The target is a bacterial zinc ribbon domain-containing protein, or possibly one domain of it, and the binder was a nanobody.

Target sequence: MGRKCQSCGMPLAKDENGGGSNKDGSTSTLYCSLCYQNGVFLHPDFSAKDMQDYCVEQLTKRGMPRFMAWIFTRGIPSLDRWKIAES

Starting nanobody: QVQLQESGGGLVQAGGSLRVSCAASGRIDSSYLVAWFRQAPGKEREFLAAMMGKYPPVYGDSVRGRFTISRDYAKNSVDLQLDGLRPEDTAVYYCAATTDAWDYKDPSDYDYWGQGTQVTVSS

The predicted pose of the binder on its target:
Amino acid sequence: MGRKCQSCGMPLAKDENGGGSNKDGSTSTLYCSLCYQNGVFLHPDFSAKDMQDYCVEQLTKRGMPRFMAWIFTRGIPSLDRWKIAES
Amino acid sequence: QVQLQESGGGLVQAGGSLRVSCAASGRIDSSYLVAWFRQAPGKEREFLAAMMGKYPPVYGDSVRGRFTISRDYAKNSVDLQLDGLRPEDTAVYYCAATTDAWDYKDPSDYDYWGQGTQVTVSS
Repeated sequence: MGRKCQSCGMPLAKDENGGGSNKDGSTSTLYCSLCYQNGVFLHPDFSAKDMQDYCVEQLTKRGMPRFMAWIFTRGIPSLDRWKIAES
Repeated sequence: QVQLQESGGGLVQAGGSLRVSCAASGRIDSSYLVAWFRQAPGKEREFLAAMMGKYPPVYGDSVRGRFTISRDYAKNSVDLQLDGLRPEDTAVYYCAATTDAWDYKDPSDYDYWGQGTQVTVSS
């Protein structure tokens, strides 16, 4: 239970920086530091599907079985980053 | 809410076997990752095994080949068969569950926990 990055789904508690950075230097409460720095997304051209694929790759590199990584990334399109972009 | 309850612990001699069970109440379906951990005195919780739905289970390195996780859909339980037990397997064995994990071996990724069942292995 805890806040999750609204771009990739990573729990913010696992982010060593506590979150990404906003343009004003404050820490984001919505996005992790692997997705968001200085008020911009590090992968600004990603679709939600691109993020899903990217996260499956990152999770499997860390030892997660591919089926499990796939299942745990199905919720990415419902995260705030992608809902706002779609509407 | 999901409620988990472990059973089947006890005292066993080295080389013996035990079966511990994790009974679930509430809505545990194939979207739940269900895992077994253990915690020996003075140590951190250690990942043993996990499974999700009908997919192949995953195992921790220290118990590979000795422990077998299985699911009983009729009883809504996830069991762990403990074979070839050694005194160093003495611990409290915990069942845990979550629908979302970044690291399935990390106890902090699991939302629901049972109370634990004690397994004691004598020499």

The site combined a loop near the target's N-terminus, including Met10 and Pro11 and flanked by Lys4 and Lys14, with a hydrophobic patch formed by Met64, Pro65 and the helical residues Phe67, Met68, Ile71 and Phe72. Residues are numbered sequentially along each chain, not by an antibody scheme. All structures and binding outcomes here came from computation, and none was measured.

## Step 1: Asp106 to Asn

Asp106, in the binder's CDR3, formed a salt bridge with target Lys14. In the Asn variant, predicted recognition of the target was poorer than in the starting design. Asn barely reached Lys14, and binder Trp102 also lost its packing there, suggesting that the charge helped position the lysine.

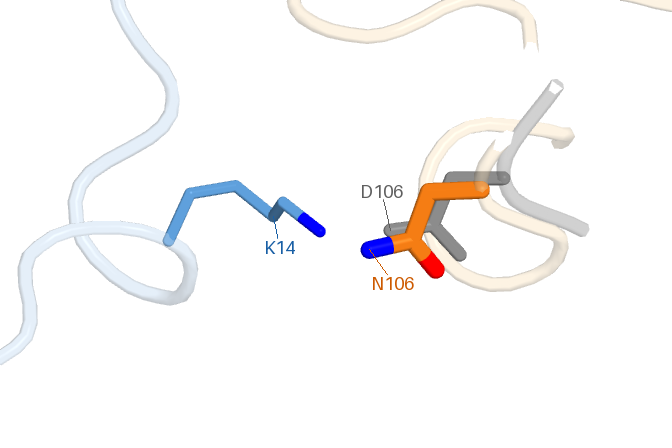
Asp106 to Asn beside target Lys14, with the old side chain in gray, the new one in orange and the target in blue. Each close-up shows one of several predicted models, with close polar atoms joined by dashes; the discussion ignores those that don't recur across predictions.

## Step 2: Val58 to Phe

Val58, in CDR2, rested against target Pro65. With Phe there, binding was expected to be weaker. The ring added target Met68, but binder Tyr55 came off target Ile71, so the extra bulk may have displaced neighboring packing.

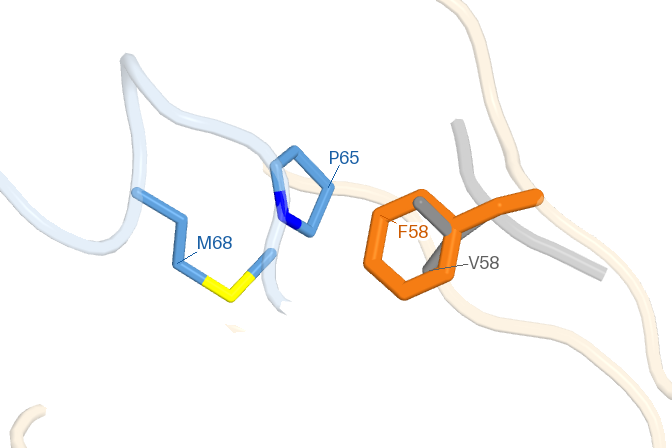
Val58 to Phe, with target Pro65 and Met68.

## Step 3: Tyr104 to Ser

Tyr104, in CDR3, lay against target Met64, Pro65 and Met68. Predicted binding fell sharply with Ser. No reliable complex emerged, probably because so small a side chain left this hydrophobic surface uncovered.

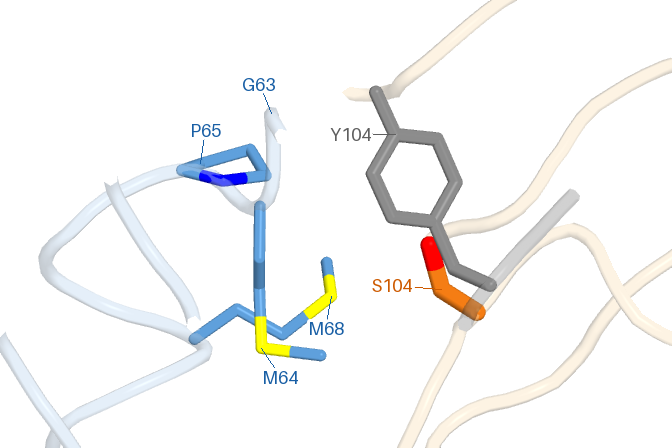
Tyr104 to Ser, with target Gly63, Met64, Pro65 and Met68.

## Step 4: Tyr104 to His and Asp111 to Thr

Tyr104, on that same surface, was changed together with CDR3's Asp111, which only grazed target Met1. In this variant, predicted recognition improved over the starting design. His kept both target methionines but left Pro65, Thr made no lasting contact, and binder Trp102 gained target Cys55. A smaller ring may have let the loop seat better, though this step could not separate the mutations. Both were carried forward in the best design so far.

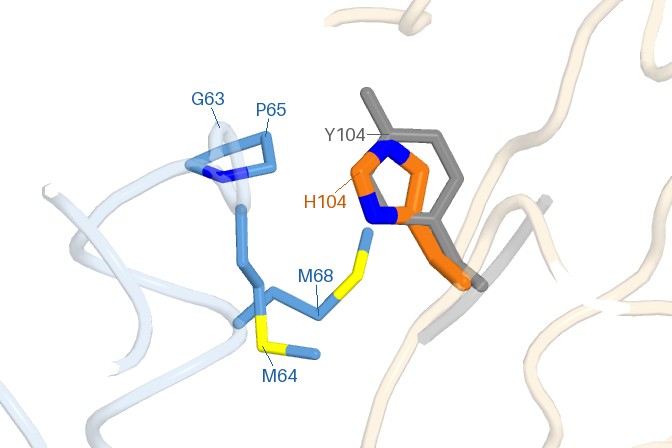
Tyr104 to His, with target Gly63, Met64, Pro65 and Met68.

## Step 5: Leu33 to Met and Asp109 to Glu

Leu33, in CDR1, contacted target Met68 and Phe72, while CDR3's Asp109 formed a salt bridge with target Lys14. With both mutations, binding was likely to be much poorer than in the best design so far. Met kept the same partners, and Glu kept the bridge while also packing against Lys14, so the contacts did not explain the loss.

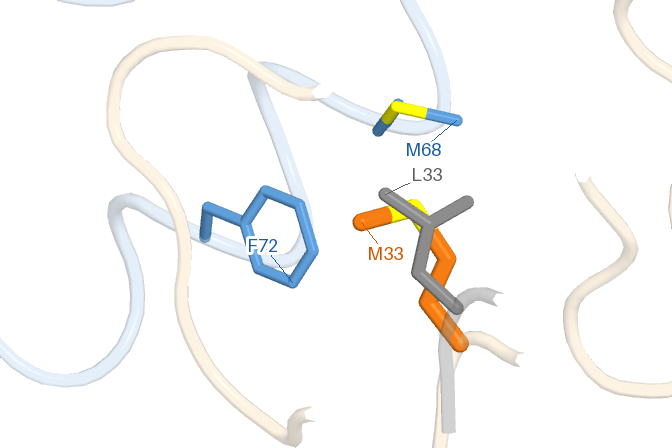
Leu33 to Met, with target Met68 and Phe72.

## Step 6: Trp102 to Phe

Trp102, in CDR3, spanned target Cys8, Gly9, Met10, Pro11, Lys14, Cys55 and Leu59. Modelled binding went down with Phe. The smaller ring picked up target Arg62 but lost Gly9 and both cysteines, apparently filling the space between loop and helix less completely.

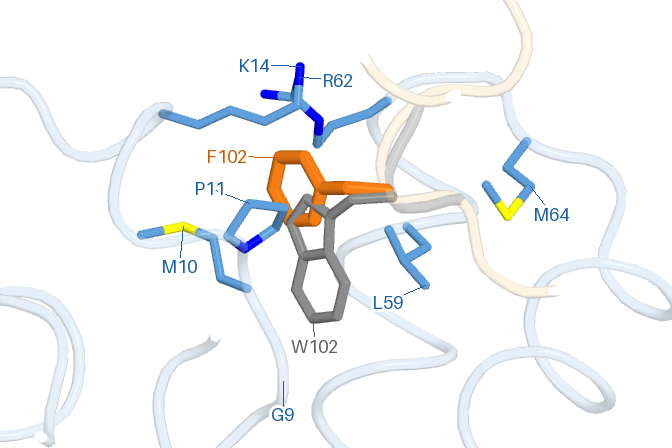
Trp102 to Phe, with target residues including Gly9, Met10, Pro11, Lys14, Leu59 and Arg62.

## Step 7: Thr99 to Ala and Ala101 to Asn

In CDR3, Thr99 brushed target Phe72 and Ala101 packed against it. In the double variant, predicted recognition was far poorer. Both positions kept those contacts. Binder Trp102 gained a hydrogen bond to the backbone of target Gly9 but lost target Lys14, which binder Asp109 now packed against. A polar amide may have suited the face of Phe72 badly, but neither mutation was tried alone.

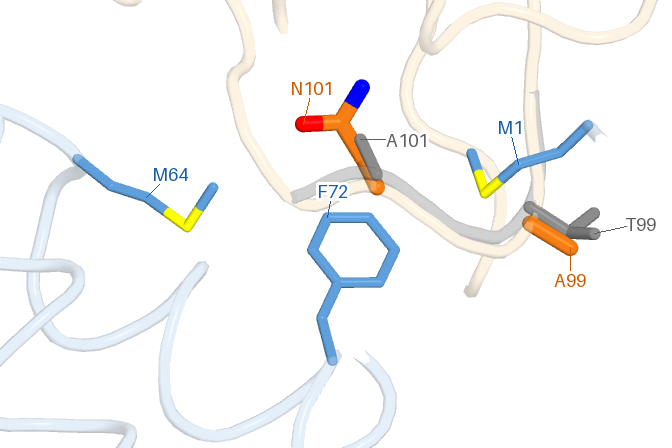
Ala101 to Asn and Thr99 to Ala, with target Met1, Met64 and Phe72.

## Step 8: Asp100 to Gly and Asp106 to Ala

These CDR3 aspartates formed salt bridges, Asp100 with target Lys4 and Asp106 with target Lys14. With both replaced, binding was expected to weaken. Gly only skimmed target Phe72, and Ala hardly met Lys14. The likely cost was giving up the charge pairs with little packing in return.

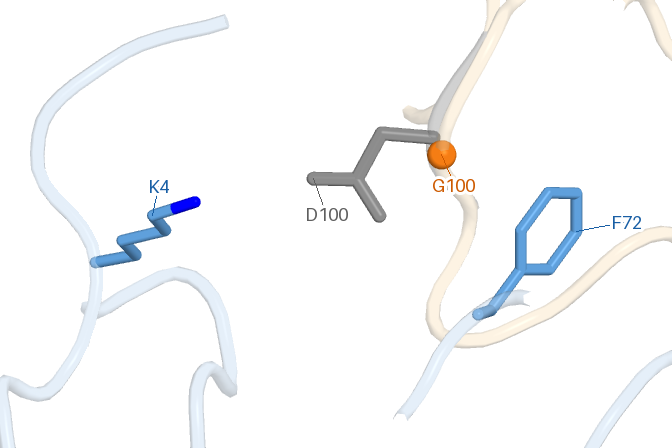
Asp100 to Gly, with target Lys4 and Phe72.

## Step 9: Asp100 to Phe

Here Asp100, the partner of target Lys4, was changed alone. Predicted binding went up with Phe. The ring packed against target Lys4, Pro11 and Phe72, linking the N-terminal loop to the hydrophobic helix. That burial plausibly outweighed a salt bridge, which often contributes little when exposed to water. Phe100 joined His104 and Thr111 in the best design so far.

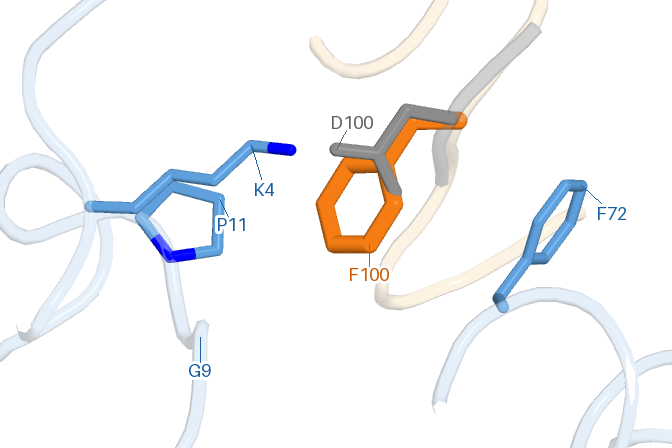
Asp100 to Phe, with target Lys4, Gly9, Pro11 and Phe72.

## Step 10: Tyr55 to Trp and Asp103 to Ala

Tyr55, in CDR2, lay on target Phe67 and Ile71, and CDR3's Asp103 lightly touched target Lys14 and Met64. In this variant, computed recognition was poorer than in the best design so far. Trp kept only Phe67, while Ala made glancing contact with target Lys14, Arg62 and Met64. Losing Ile71 may have mattered, as may losing the acid.

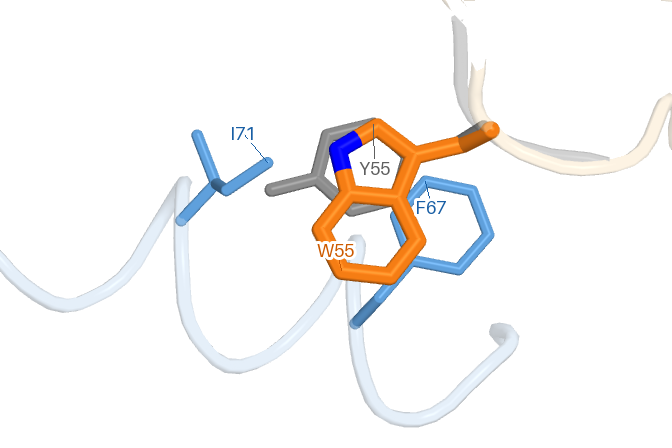
Tyr55 to Trp, with target Phe67 and Ile71.

## Step 11: Met52 to Leu

Met52, in CDR2, sat against target Ile71 and Phe72. With Leu, binding was likely to be comparable. Leu kept Ile71 and exchanged Phe72 for target Phe67 and Met68, seemingly an even trade of hydrophobic contacts. Met52 was retained.

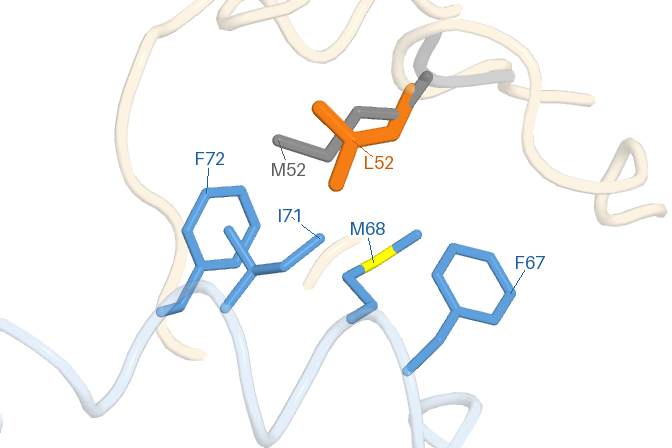
Met52 to Leu, with target Phe67, Met68, Ile71 and Phe72.

## Step 12: His104 to Tyr

His104, which contacted target Met64 and Met68, was returned to its original residue. Predicted binding dropped steeply. Tyr regained target Pro65, but binder Phe100 lost target Lys4, and binder Trp102 lost target Cys8 and Cys55. This isolated the advantage of His in this background and suggested that the longer ring kept the rest of CDR3 from seating fully.

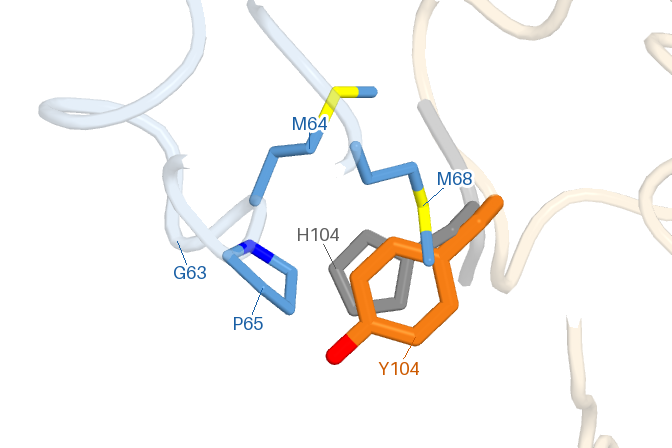
His104 to Tyr, with target Gly63, Met64, Pro65 and Met68.

## Step 13: Asp103 to Tyr

Asp103 had only marginal contact with target Lys14 and Met64. In the Tyr variant, predicted recognition was much poorer. Tyr packed on target Arg62 and hydrogen-bonded to its backbone, while binder Trp102 lost target Cys55. Since the Ala-containing variant also fared worse, the acid itself may have helped, by shaping the loop or complementing nearby positive charge.

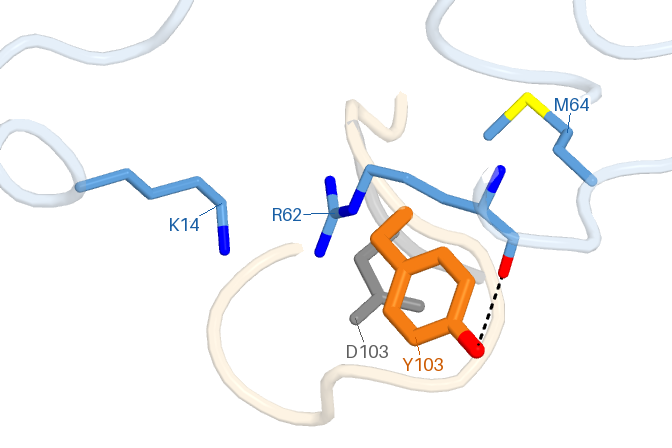
Asp103 to Tyr, with target Lys14, Arg62 and Met64.

## Step 14: Leu33 to Ile

Leu33 packed against target Met68 and Phe72. With Ile, binding was expected to be far weaker. Ile kept both partners, though binder Phe100 lost target Lys4. The contacts hardly accounted for so large a drop, but together with the Met-containing variant it hinted that leucine's exact shape mattered.

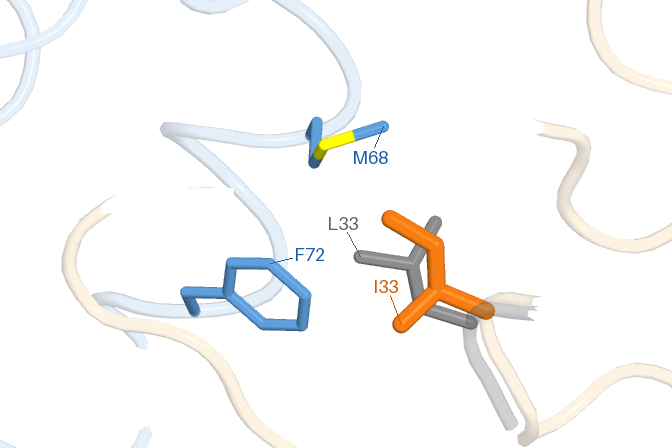
Leu33 to Ile, with target Met68 and Phe72.

## Step 15: Thr99 to Asp and Phe100 to Ala

Thr99 grazed target Phe72, and Phe100 covered target Lys4, Pro11 and Phe72. Modelled binding fell a long way with this pair. Both new residues barely met Phe72, and binder Trp102 lost target Cys55, although binder Asp109 gained packing on target Lys14. Removing the ring was a plausible cause, but the added charge could also have contributed.

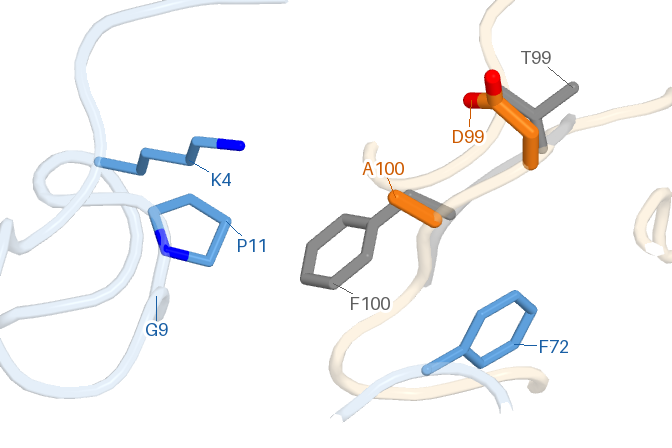
Phe100 to Ala and Thr99 to Asp, with target Lys4, Gly9, Pro11 and Phe72.

## Step 16: Trp102 to Asp

Trp102 reached from the target's Cys8 loop across to its Cys55 and Leu59. In the Asp variant, predicted recognition was far poorer, and the binder could not be placed with confidence. A short, charged side chain was presumably a poor substitute in this largely nonpolar space.

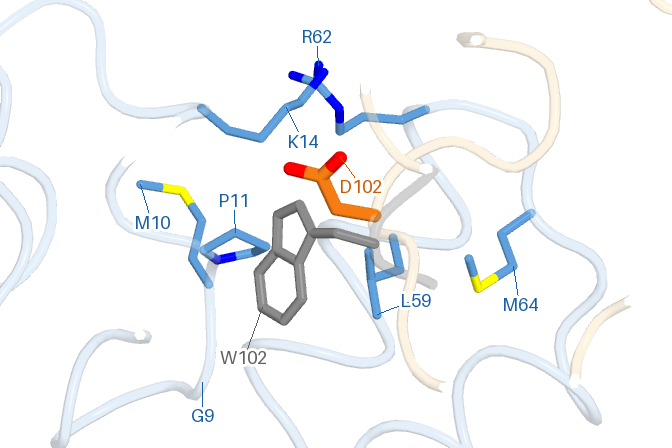
Trp102 to Asp, with target residues including Met10, Pro11, Lys14 and Leu59.

## Step 17: Tyr55 to Phe and Trp102 to Met

Tyr55 contacted target Phe67 and Ile71, while Trp102 lay between the target's loop and helix. With both mutations, binding was likely to be much weaker. Phe kept its partners, but Met102 packed only on target Met10 and Arg62, with a backbone hydrogen bond to the latter. Binder Met52 gained target Met68, and binder Phe100 lost target Lys4. The other variants at 102 pointed to the missing indole, though an effect of Phe55 could not be excluded.

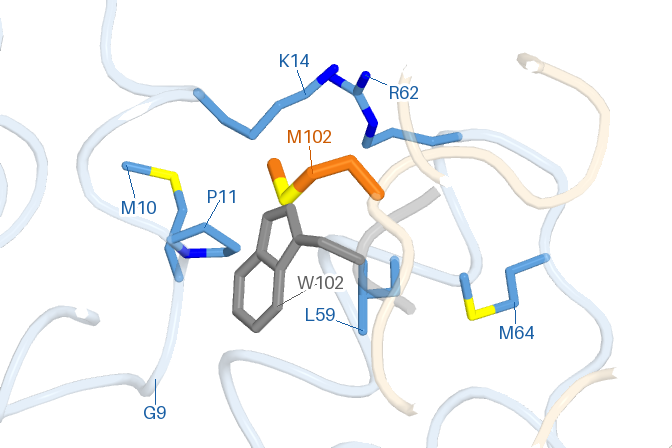
Trp102 to Met, with target residues including Met10, Pro11, Leu59 and Arg62.

## Step 18: Val58 to Trp

Val58 touched target Pro65. Predicted binding went down sharply with Trp, and no dependable binding geometry was found. As Phe had done less harm, the penalty appeared to grow with side-chain size.

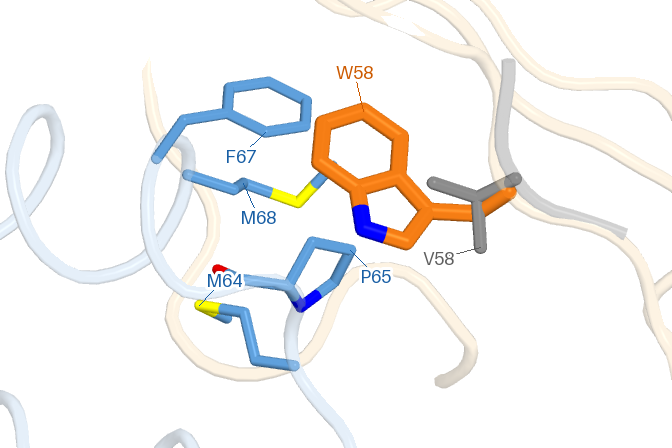
Val58 to Trp, laid onto the earlier design's pose, with target Met64, Pro65, Phe67 and Met68.

## Step 19: Asp103 to Leu and Asp109 to Arg

Asp103 skimmed target Lys14 and Met64, and Asp109 formed a salt bridge with Lys14. In this variant, computed recognition was far poorer, with no trustworthy model of the complex. Removing both acids and placing a positive charge near the lysine probably turned attraction into repulsion, though the individual effects were unresolved.

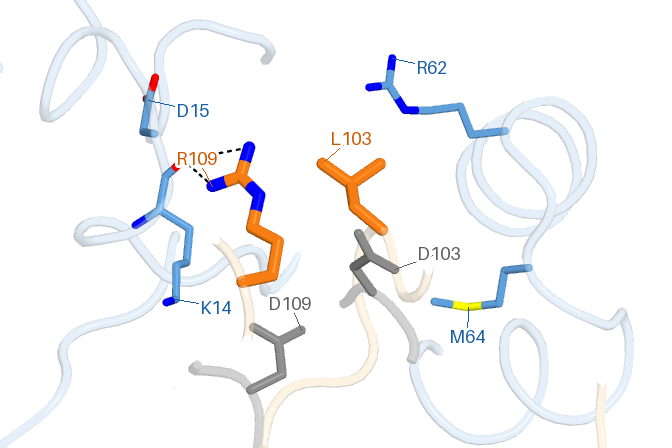
Asp103 to Leu and Asp109 to Arg, with target Lys14, Asp15, Arg62 and Met64.

## What the predictions favored

The best design overall came from step 9 and carried Asp100 to Phe, Tyr104 to His and Asp111 to Thr. Its interface was modelled with confidence, and it was predicted to bind far better than the starting nanobody.

Final nanobody: QVQLQESGGGLVQAGGSLRVSCAASGRIDSSYLVAWFRQAPGKEREFLAAMMGKYPPVYGDSVRGRFTISRDYAKNSVDLQLDGLRPEDTAVYYCAATTFAWDHKDPSDYTYWGQGTQVTVSS

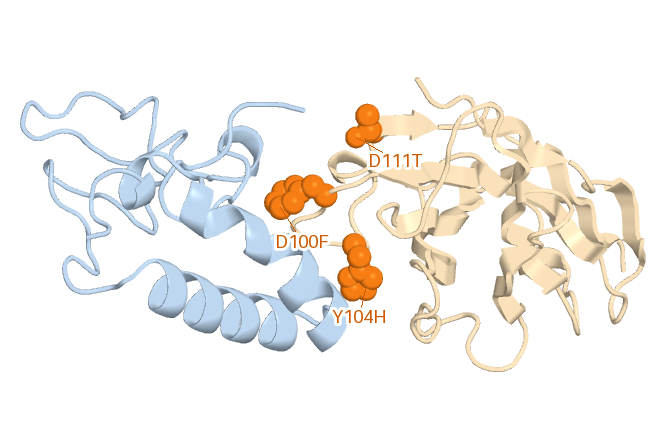
The final complex, with the target in pale blue, the binder in pale orange and the side chains that differ from the start as orange spheres.

The predictions favored an interface built around CDR3 rings: Trp102 between the target's N-terminal loop and its Cys55 and Leu59, Phe100 across target Pro11 and Phe72, and the compact His104 on target Met64 and Met68. Around the target's hydrophobic patch, they favored binder Leu33, Met or Leu at 52 and a small residue such as Val at 58. Binder Tyr55 and Ala101 also packed there, but were only changed alongside other mutations. Near target Lys14, they favored negative charge, with binder Asp106 and Asp109 forming salt bridges and Asp103 close by. Thr111 had no demonstrated role.

The changes to avoid, by these predictions, were shrinking 102, Ser or Tyr at 104, aromatic bulk at 58 or 103, Ile at 33, and neutralizing or reversing the acids facing target Lys14. A new local contact was often a poor bargain when Trp102, Phe100 or Tyr55 lost packing in exchange.